Target: a hemerythrin-like domain-containing protein from Yinghuangia (the sequence may be one domain of it): MEDVMATAEIRAIVESAARHADIDKALAEVQRKVAVDGGGARVGEAVGDLAAVLRADADHECRRIYPAVRRNVTGGCQLVAHGLRAHSYLSRCLDELAACPPHAPQYGTLLGNLRVAFRDHRSDHEERLFVRLRGACRGERRRSPSGQAGIPAPRAA

Starting binder, an 82-residue minibinder: SSDSDIDARIDKMSDEELEKAFSETYRQIVELNKENNGDDNSMKSALLKEFKSEEELREFAKSLDSSTRRILLKLVVYIVDQ

Predicted starting complex, target first:
Amino acid sequence: MEDVMATAEIRAIVESAARHADIDKALAEVQRKVAVDGGGARVGEAVGDLAAVLRADADHECRRIYPAVRRNVTGGCQLVAHGLRAHSYLSRCLDELAACPPHAPQYGTLLGNLRVAFRDHRSDHEERLFVRLRGACRGERRRSPSGQAGIPAPRAA
Amino acid sequence: SSDSDIDARIDKMSDEELEKAFSETYRQIVELNKENNGDDNSMKSALLKEFKSEEELREFAKSLDSSTRRILLKLVVYIVDQ
């Protein structure tokens, strides 16, 4: 009757959060390499590793998360559109960083911009989008005998 | 409701408290699944097929970073409330 959140959706959310933690580690590694290596080849390698995990996260979210959000969450298409714009912006920040020599004076600002953009993306998903998906799949609109006369019933919350 | 209150409590748990919470929540799901309750039995049953023992869930949770572990617990706790 109501769509039941399958174990697959639970697994996809947990995997997405774990990927976000890996991206934070990759960001920290770039920052660390800049501090110890300056403009060396190991900074470039760390940026390449970061690019790979960012790209994999975007692919996972598009394939495993966003379809469930569009299907189950009120306003889900708008939440997905916001996520896709964040993916595009992260890609641009990454391109700017990758094109910048690590010893250039603006490198720290570019890395900071990327770090903030990812933090906002992670927070948007882990603190809002996943919470909304959890609530929609749980069927929260049926939790209370909330059919009080004259008051619009909350749909999922 | 207390959904945000529960989430906030989970966010404040120590690693040791998280481990106990996974164990306690798993046991609750086992007991509720035996009662064969209506609409939510398939979610509880699906979790028990994925994690065949309390130890399996605890070990999986331990393999996750702290932030992800808390997200998992929030999902598992919500299965109890179904």

The structures here, and the effect assigned to each mutation, are computed from a structure prediction model's view of the interface; nothing was measured.

## Variant 1: I71L

Introduced into the template, here the starting binder, I71L produces a predicted loss in binding to the target. Ile71 sits on the binder's helix 5, where it lies against the target's Glu126. The model cannot place Leu71 with confidence, so its new contacts are unknown. Both side chains are greasy and equal in size, so the likeliest culprit is the change in branching. The template stays as it was.

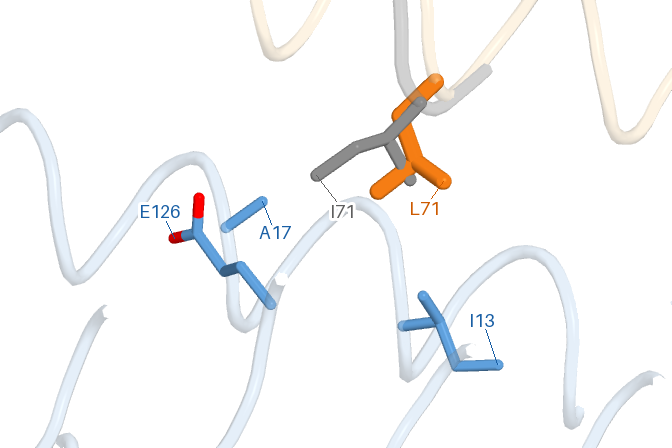
Close-up of I71L, with the old side chain in gray, the new one in orange and the target's Ile13, Ala17 and Glu126 in blue. Here and below, any dashes link polar atoms that lie close in one sampled model; the text goes by what most predictions agree on, which may be fewer bonds.

## Variant 2: L72R

For the binder carrying L72R, association with the target is predicted to be disfavored relative to the template. Leu72, also on helix 5, rests against the target's Val14. Arg72 has no reliable modelled position. A plausible reason for the loss is that arginine brings a positive charge to a spot where leucine met a hydrophobic valine. Leu72 is kept.

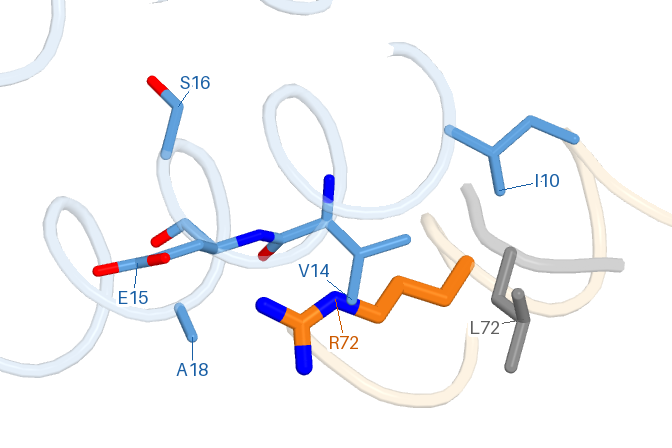
Close-up of L72R, laid onto the earlier design's pose, with the target's Ile10, Val14, Glu15, Ser16 and Ala18.

## Variant 3: M43F, L72Y and K74H

Set against the template, the triple mutant M43F, L72Y, K74H is predicted to be worse. Met43, on helix 3, has no steady contact with the target; Leu72 covers the target's Val14; Lys74, on helix 5, only grazes the target's Arg134. None of the three replacements is placed confidently. Losing Leu72 may contribute, but the mutations came together and the blame cannot be divided. None is carried forward.

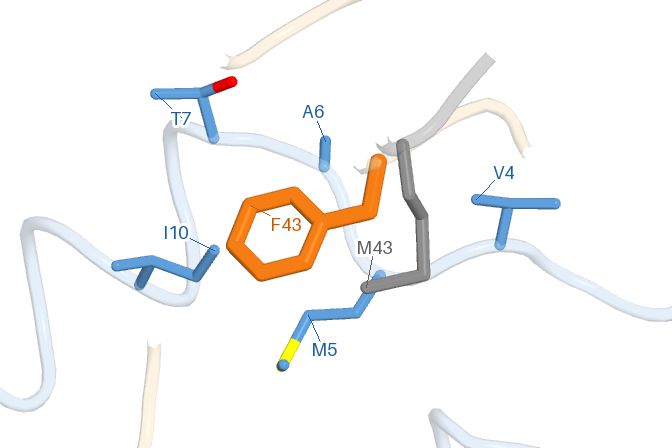
Close-up of M43F, laid onto the earlier design's pose, with the target's Val4, Met5, Ala6, Thr7 and Ile10.

## Variant 4: E50R, I71Q and Y78F

Relative to the template, the combination E50R, I71Q, Y78F is predicted to make the interaction with the target weaker. Glu50, on helix 3, forms a salt bridge with the target's Arg11; Ile71 lies against Glu126; Tyr78, on helix 5, covers Arg134 and Arg138. The new side chains lack a trustworthy placement. Arg50 would set like charge against Arg11, a likely cost, though the other two mutations could also matter. The template is unchanged.

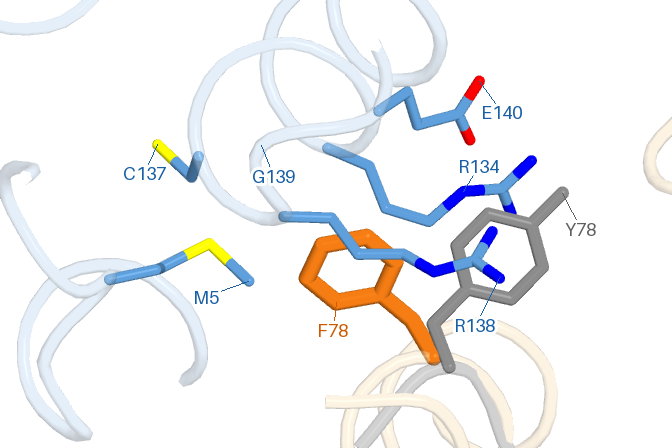
Close-up of Y78F, laid onto the earlier design's pose, with the target's Met5, Arg134, Cys137, Arg138, Gly139 and Glu140.

## Variant 5: L75I

Seemingly, the L75I variant's predicted affinity for the target is lower than the template's. Leu75 sits on helix 5 and contacts the target's Ile10, Ile13 and Arg134. Where Ile75 goes is uncertain in the model. The swap keeps size and greasiness, so the side chain's shape is the probable issue. Leu75 stays.

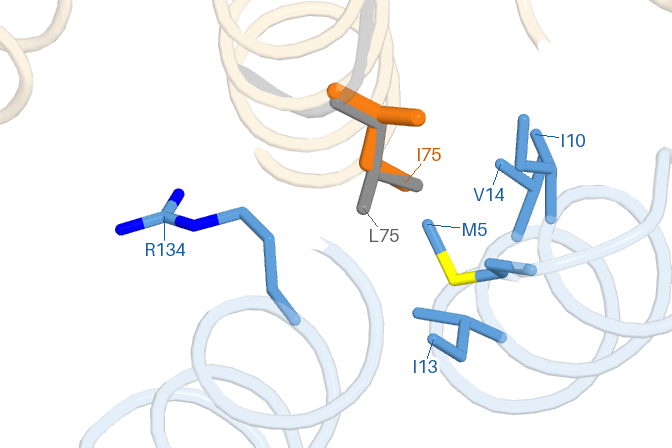
Close-up of L75I, laid onto the earlier design's pose, with the target's Met5, Ile10, Ile13, Val14 and Arg134.

## Variant 6: E50Q

E50Q leaves the binder a weaker one, by prediction. Glu50 pairs its negative charge with the target's Arg11. Glutamine is nearly the same size but neutral, so it cannot keep the salt bridge, which probably accounts for the loss; the pose of Gln50 itself is not dependable. Glu50 remains in the template.

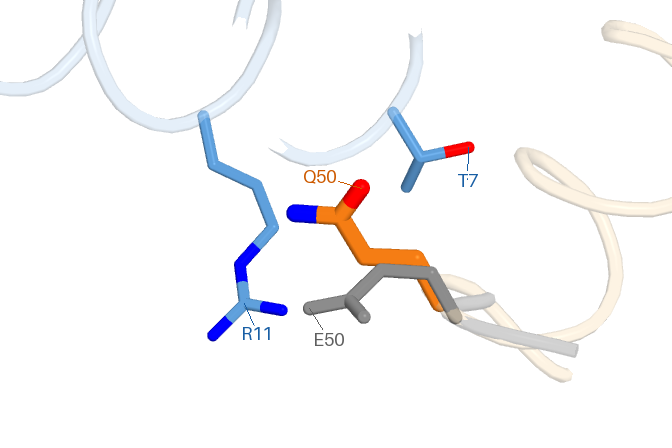
Close-up of E50Q, with the target's Thr7 and Arg11.

## Variant 7: M43K

Introduced into the template, M43K produces a large predicted gain in binding to the target. Met43, on helix 3, has no lasting contact, whereas Lys43 lies against the target's Ala6. Elsewhere, the binder's Arg9 now reaches Ile151 and Tyr78 reaches Gly135. Lysine's long chain may let it lie along the surface, but these few contacts do not fully explain so large an effect. M43K is carried forward and becomes part of the template.

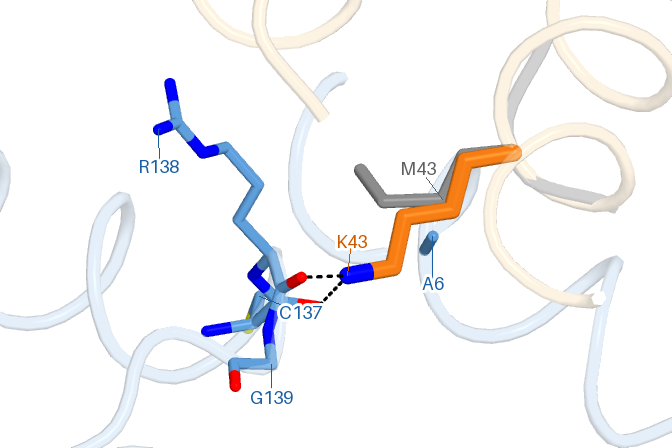
Close-up of M43K, with the old binder laid onto the new pose and the target's Ala6, Cys137, Arg138 and Gly139.

## Variant 8: L64Q

For the binder carrying L64Q, association with the target is predicted to be strongly disfavored relative to the template. Leu64, in the loop before helix 5, sits against the target's Val14. Gln64 makes only marginal contact with Val14 and Ala18, and the neighboring Thr68 loses its packing against those same two residues. A polar side chain probably suits this hydrophobic patch poorly. The template keeps Leu64.

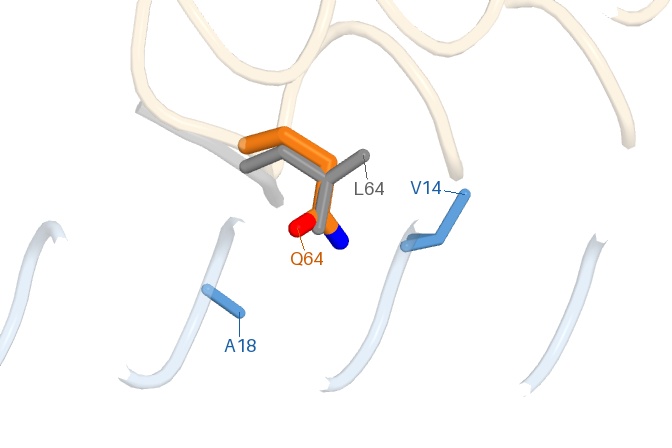
Close-up of L64Q, with the target's Val14 and Ala18.

## Variant 9: N33Y

Set against the template, N33Y is predicted to be about equivalent. Position 33, on helix 2, has no steady contact with the target as either asparagine or tyrosine. The pose shifts a little: the binder's Asp3 gains a salt bridge with Arg138 and Tyr78 a hydrogen bond to it, while Arg9 leaves Ile151 and Gln28 loses a hydrogen bond to the backbone of Gly150. These changes may offset one another. N33Y is not kept.

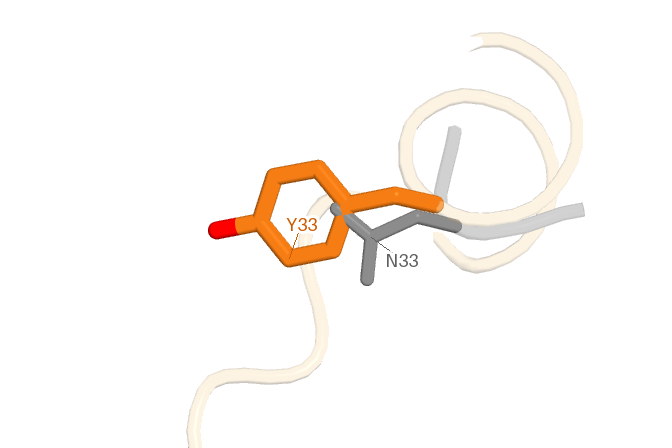
Close-up of N33Y, where no target residue is close enough to be drawn.

## Variant 10: D81H

Relative to the template, D81H is predicted to make the interaction with the target neither clearly stronger nor clearly weaker. Asp81, near the end of helix 5, brushes the target's Gly147, Gln148 and Ala149; His81 brushes Arg138 instead. The pose shifts, with Asp3 gaining a salt bridge to Arg138 while Arg9 and Gln28 lose their contacts with Ile151 and Gly150. With such slight contact before and after, a small effect is unsurprising. Asp81 stays.

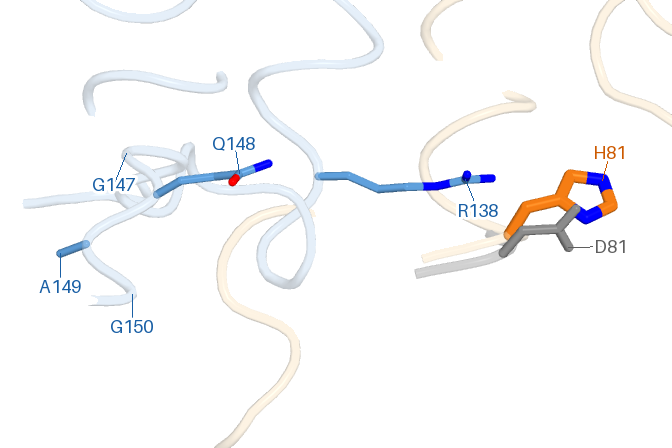
Close-up of D81H, with the target's Arg138, Gly147, Gln148, Ala149 and Gly150.

## Variant 11: T68V

Seemingly, the T68V variant's predicted affinity for the target is about the same as the template's. Thr68, on helix 5, lies against Val14, Ala17 and Ala18 of the target and hydrogen-bonds to the backbone of Ala17. Val68 cannot make that bond with its side chain, but still covers both alanines. Retained hydrophobic contact may compensate, as may a new salt bridge between the binder's Asp65 and the target's Lys25 in the shifted pose. Thr68 is retained.

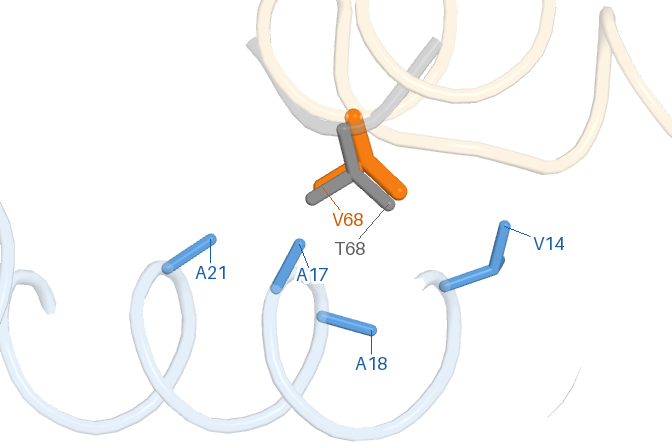
Close-up of T68V, with the target's Val14, Ala17, Ala18 and Ala21.

## Variant 12: Y78F

Y78F leaves the binder a stronger one, by prediction. In the template, Tyr78 on helix 5 rests against the target's Arg134 and Gly135. Phe78 keeps both contacts and adds Arg138, while Arg9 gives up Ile151. Losing the hydroxyl seems to cost little here, perhaps because the aromatic ring does most of the work. Y78F joins M43K in the template.

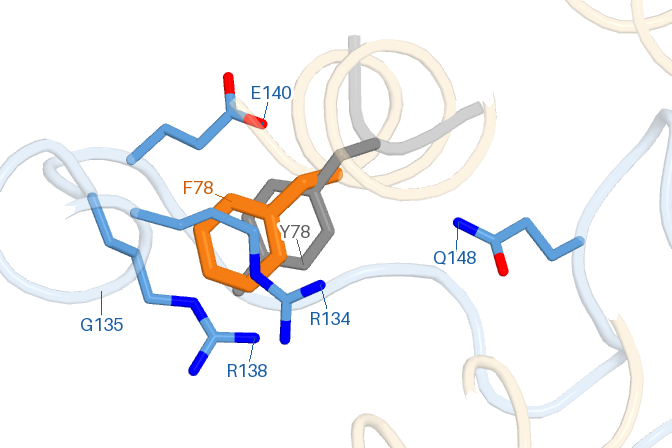
Close-up of Y78F, with the target's Arg134, Gly135, Arg138, Glu140 and Gln148.

## Variant 13: L47Y

Introduced into the template, L47Y produces a large predicted loss in binding to the target. Leu47, on helix 3, touches the target's Thr7 only lightly, and Tyr47 does the same. The one other recorded difference is that Phe78 no longer reaches Gly135. The contacts do not explain a drop of this size; tyrosine's extra bulk is one possibility. Leu47 stays.

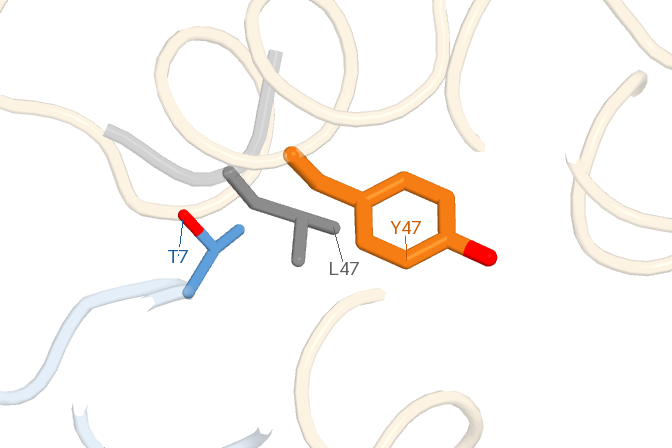
Close-up of L47Y, with the target's Thr7.

## Variant 14: K43E, F51M and D65Q

For the binder carrying K43E, F51M and D65Q, association with the target is predicted to be strongly disfavored relative to the template. Lys43 hydrogen-bonds to the backbone of the target's Cys137; Phe51, in a loop, has no steady contact; Asp65, in the loop before helix 5, sits against Ala21. The model settles on no clear position for the replacements. Reversing the charge at 43 may hurt, but the three effects cannot be separated. The template is unchanged.

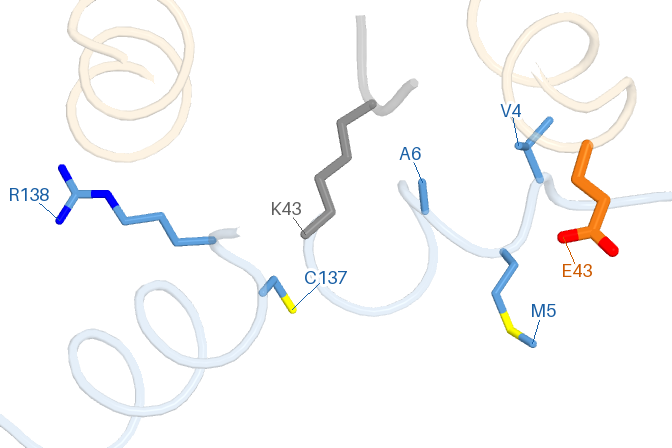
Close-up of K43E, laid onto the earlier design's pose, with the target's Val4, Met5, Ala6, Cys137 and Arg138.

## Variant 15: E24R, A46E and L47K

Set against the template, the triple mutant E24R, A46E, L47K is predicted to be far worse. Glu24, on helix 2, contacts the target's Gly150; Ala46, on helix 3, nestles against Val4 and Ala6; Leu47 lightly meets Thr7. The new side chains cannot be positioned reliably. Putting a large, charged glutamate where a small alanine met hydrophobic residues is a likely problem, though not a proven one within a triple change. All three original residues remain.

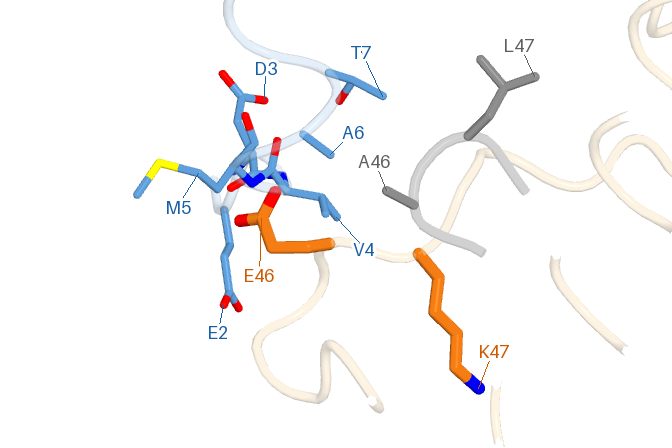
Close-up of A46E and L47K, laid onto the earlier design's pose, with the target's Glu2, Asp3, Val4, Met5, Ala6 and Thr7.

## Variant 16: D81N

Relative to the template, D81N is predicted to leave the strength of the interaction about the same. In this template Asp81 forms a salt bridge with the target's Arg138; the neutral Asn81 has no steady contact. The pose shifts, and Lys43 gains a hydrogen bond to the backbone of Arg138, which may make up for the lost charge pairing. Asp81 is kept.

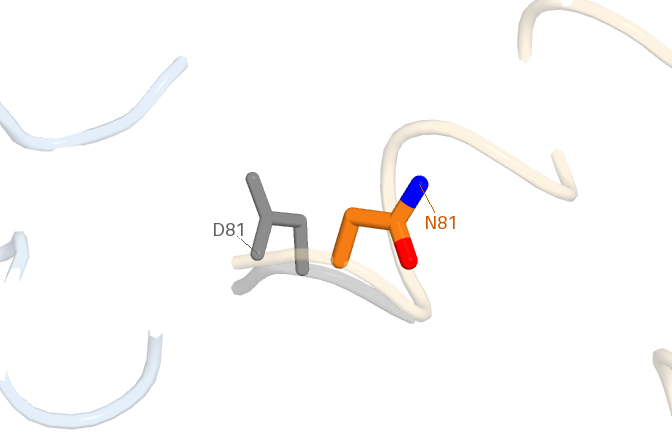
Close-up of D81N, with the old binder laid onto the new pose and no target residue close enough to be drawn.

## Variant 17: N36K, F60Y and Q82N

Seemingly, the variant with N36K, F60Y and Q82N has a higher predicted affinity for the target than the template. Position 36, in a loop, has no steady contact before or after. On helix 4, Tyr60 lies against the target's Val14 just as Phe60 did. At the C-terminal end, Gln82 sits against Glu140, while Asn82 packs against Arg138 and hydrogen-bonds to it. That new bond is the clearest change, but no single mutation can claim the gain. All three are carried forward.

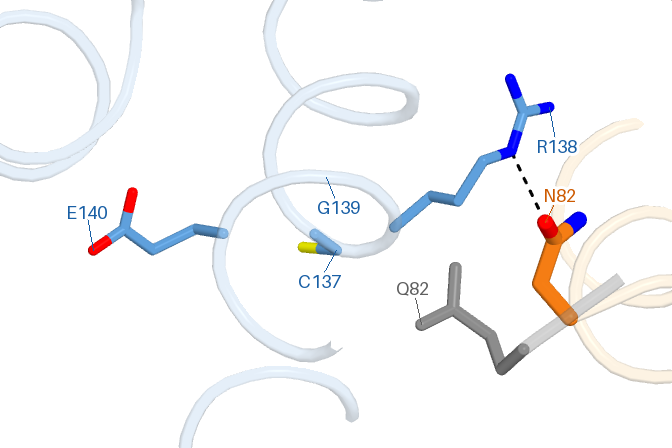
Close-up of Q82N, with the target's Cys137, Arg138, Gly139 and Glu140.

## The final binder

This last variant is the best of the run, predicted to be far better than the starting binder. It carries N36K, M43K, F60Y, Y78F and Q82N.

Final binder: SSDSDIDARIDKMSDEELEKAFSETYRQIVELNKEKNGDDNSKKSALLKEFKSEEELREYAKSLDSSTRRILLKLVVFIVDN

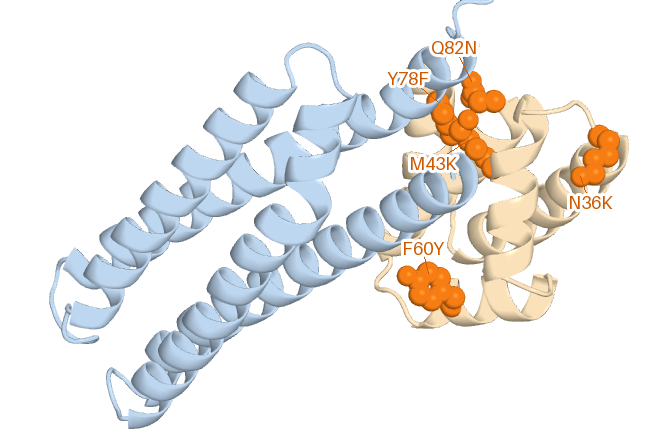
The whole final complex, with the target in pale blue, the binder in pale orange and the side chains that differ from the start shown as orange spheres.

## What this target wants from a binder

The predictions favor a greasy helix 5 and the loop before it, set against the target's Ile10, Ile13, Val14, Ala17 and Ala18. Leu64, Leu72 and Leu75 carry much of this surface. Glutamine at 64 and arginine at 72 each lose on their own, and even isoleucine at 75 does. Ile71 is similarly particular, since leucine does not replace it well. Thr68 is more forgiving and accepts valine.

Around that core, the target is rich in arginine. Glu50 should stay acidic to pair with Arg11; neutral glutamine alone is predicted to be worse. Asp3, Asp7 and Asp40 form modelled salt bridges with Arg138, Arg134 and Arg142, and look worth keeping, though none was mutated.

Position 43 favors lysine, the largest single gain seen. Glutamate there appears only in a losing triple, so the warning against it is tentative. Position 78 favors phenylalanine against Arg134 and Arg138 once Lys43 is present; before that, Y78F appeared only within a losing combination. Asparagine at 82 looks promising beside Arg138, but was never tested alone.

Positions 33 and 81 tolerate the changes tried. Leu47 does not accept tyrosine, despite its light contact. The main things to avoid are polar or charged groups against the hydrophobic patch, and the loss of negative charge facing Arg11.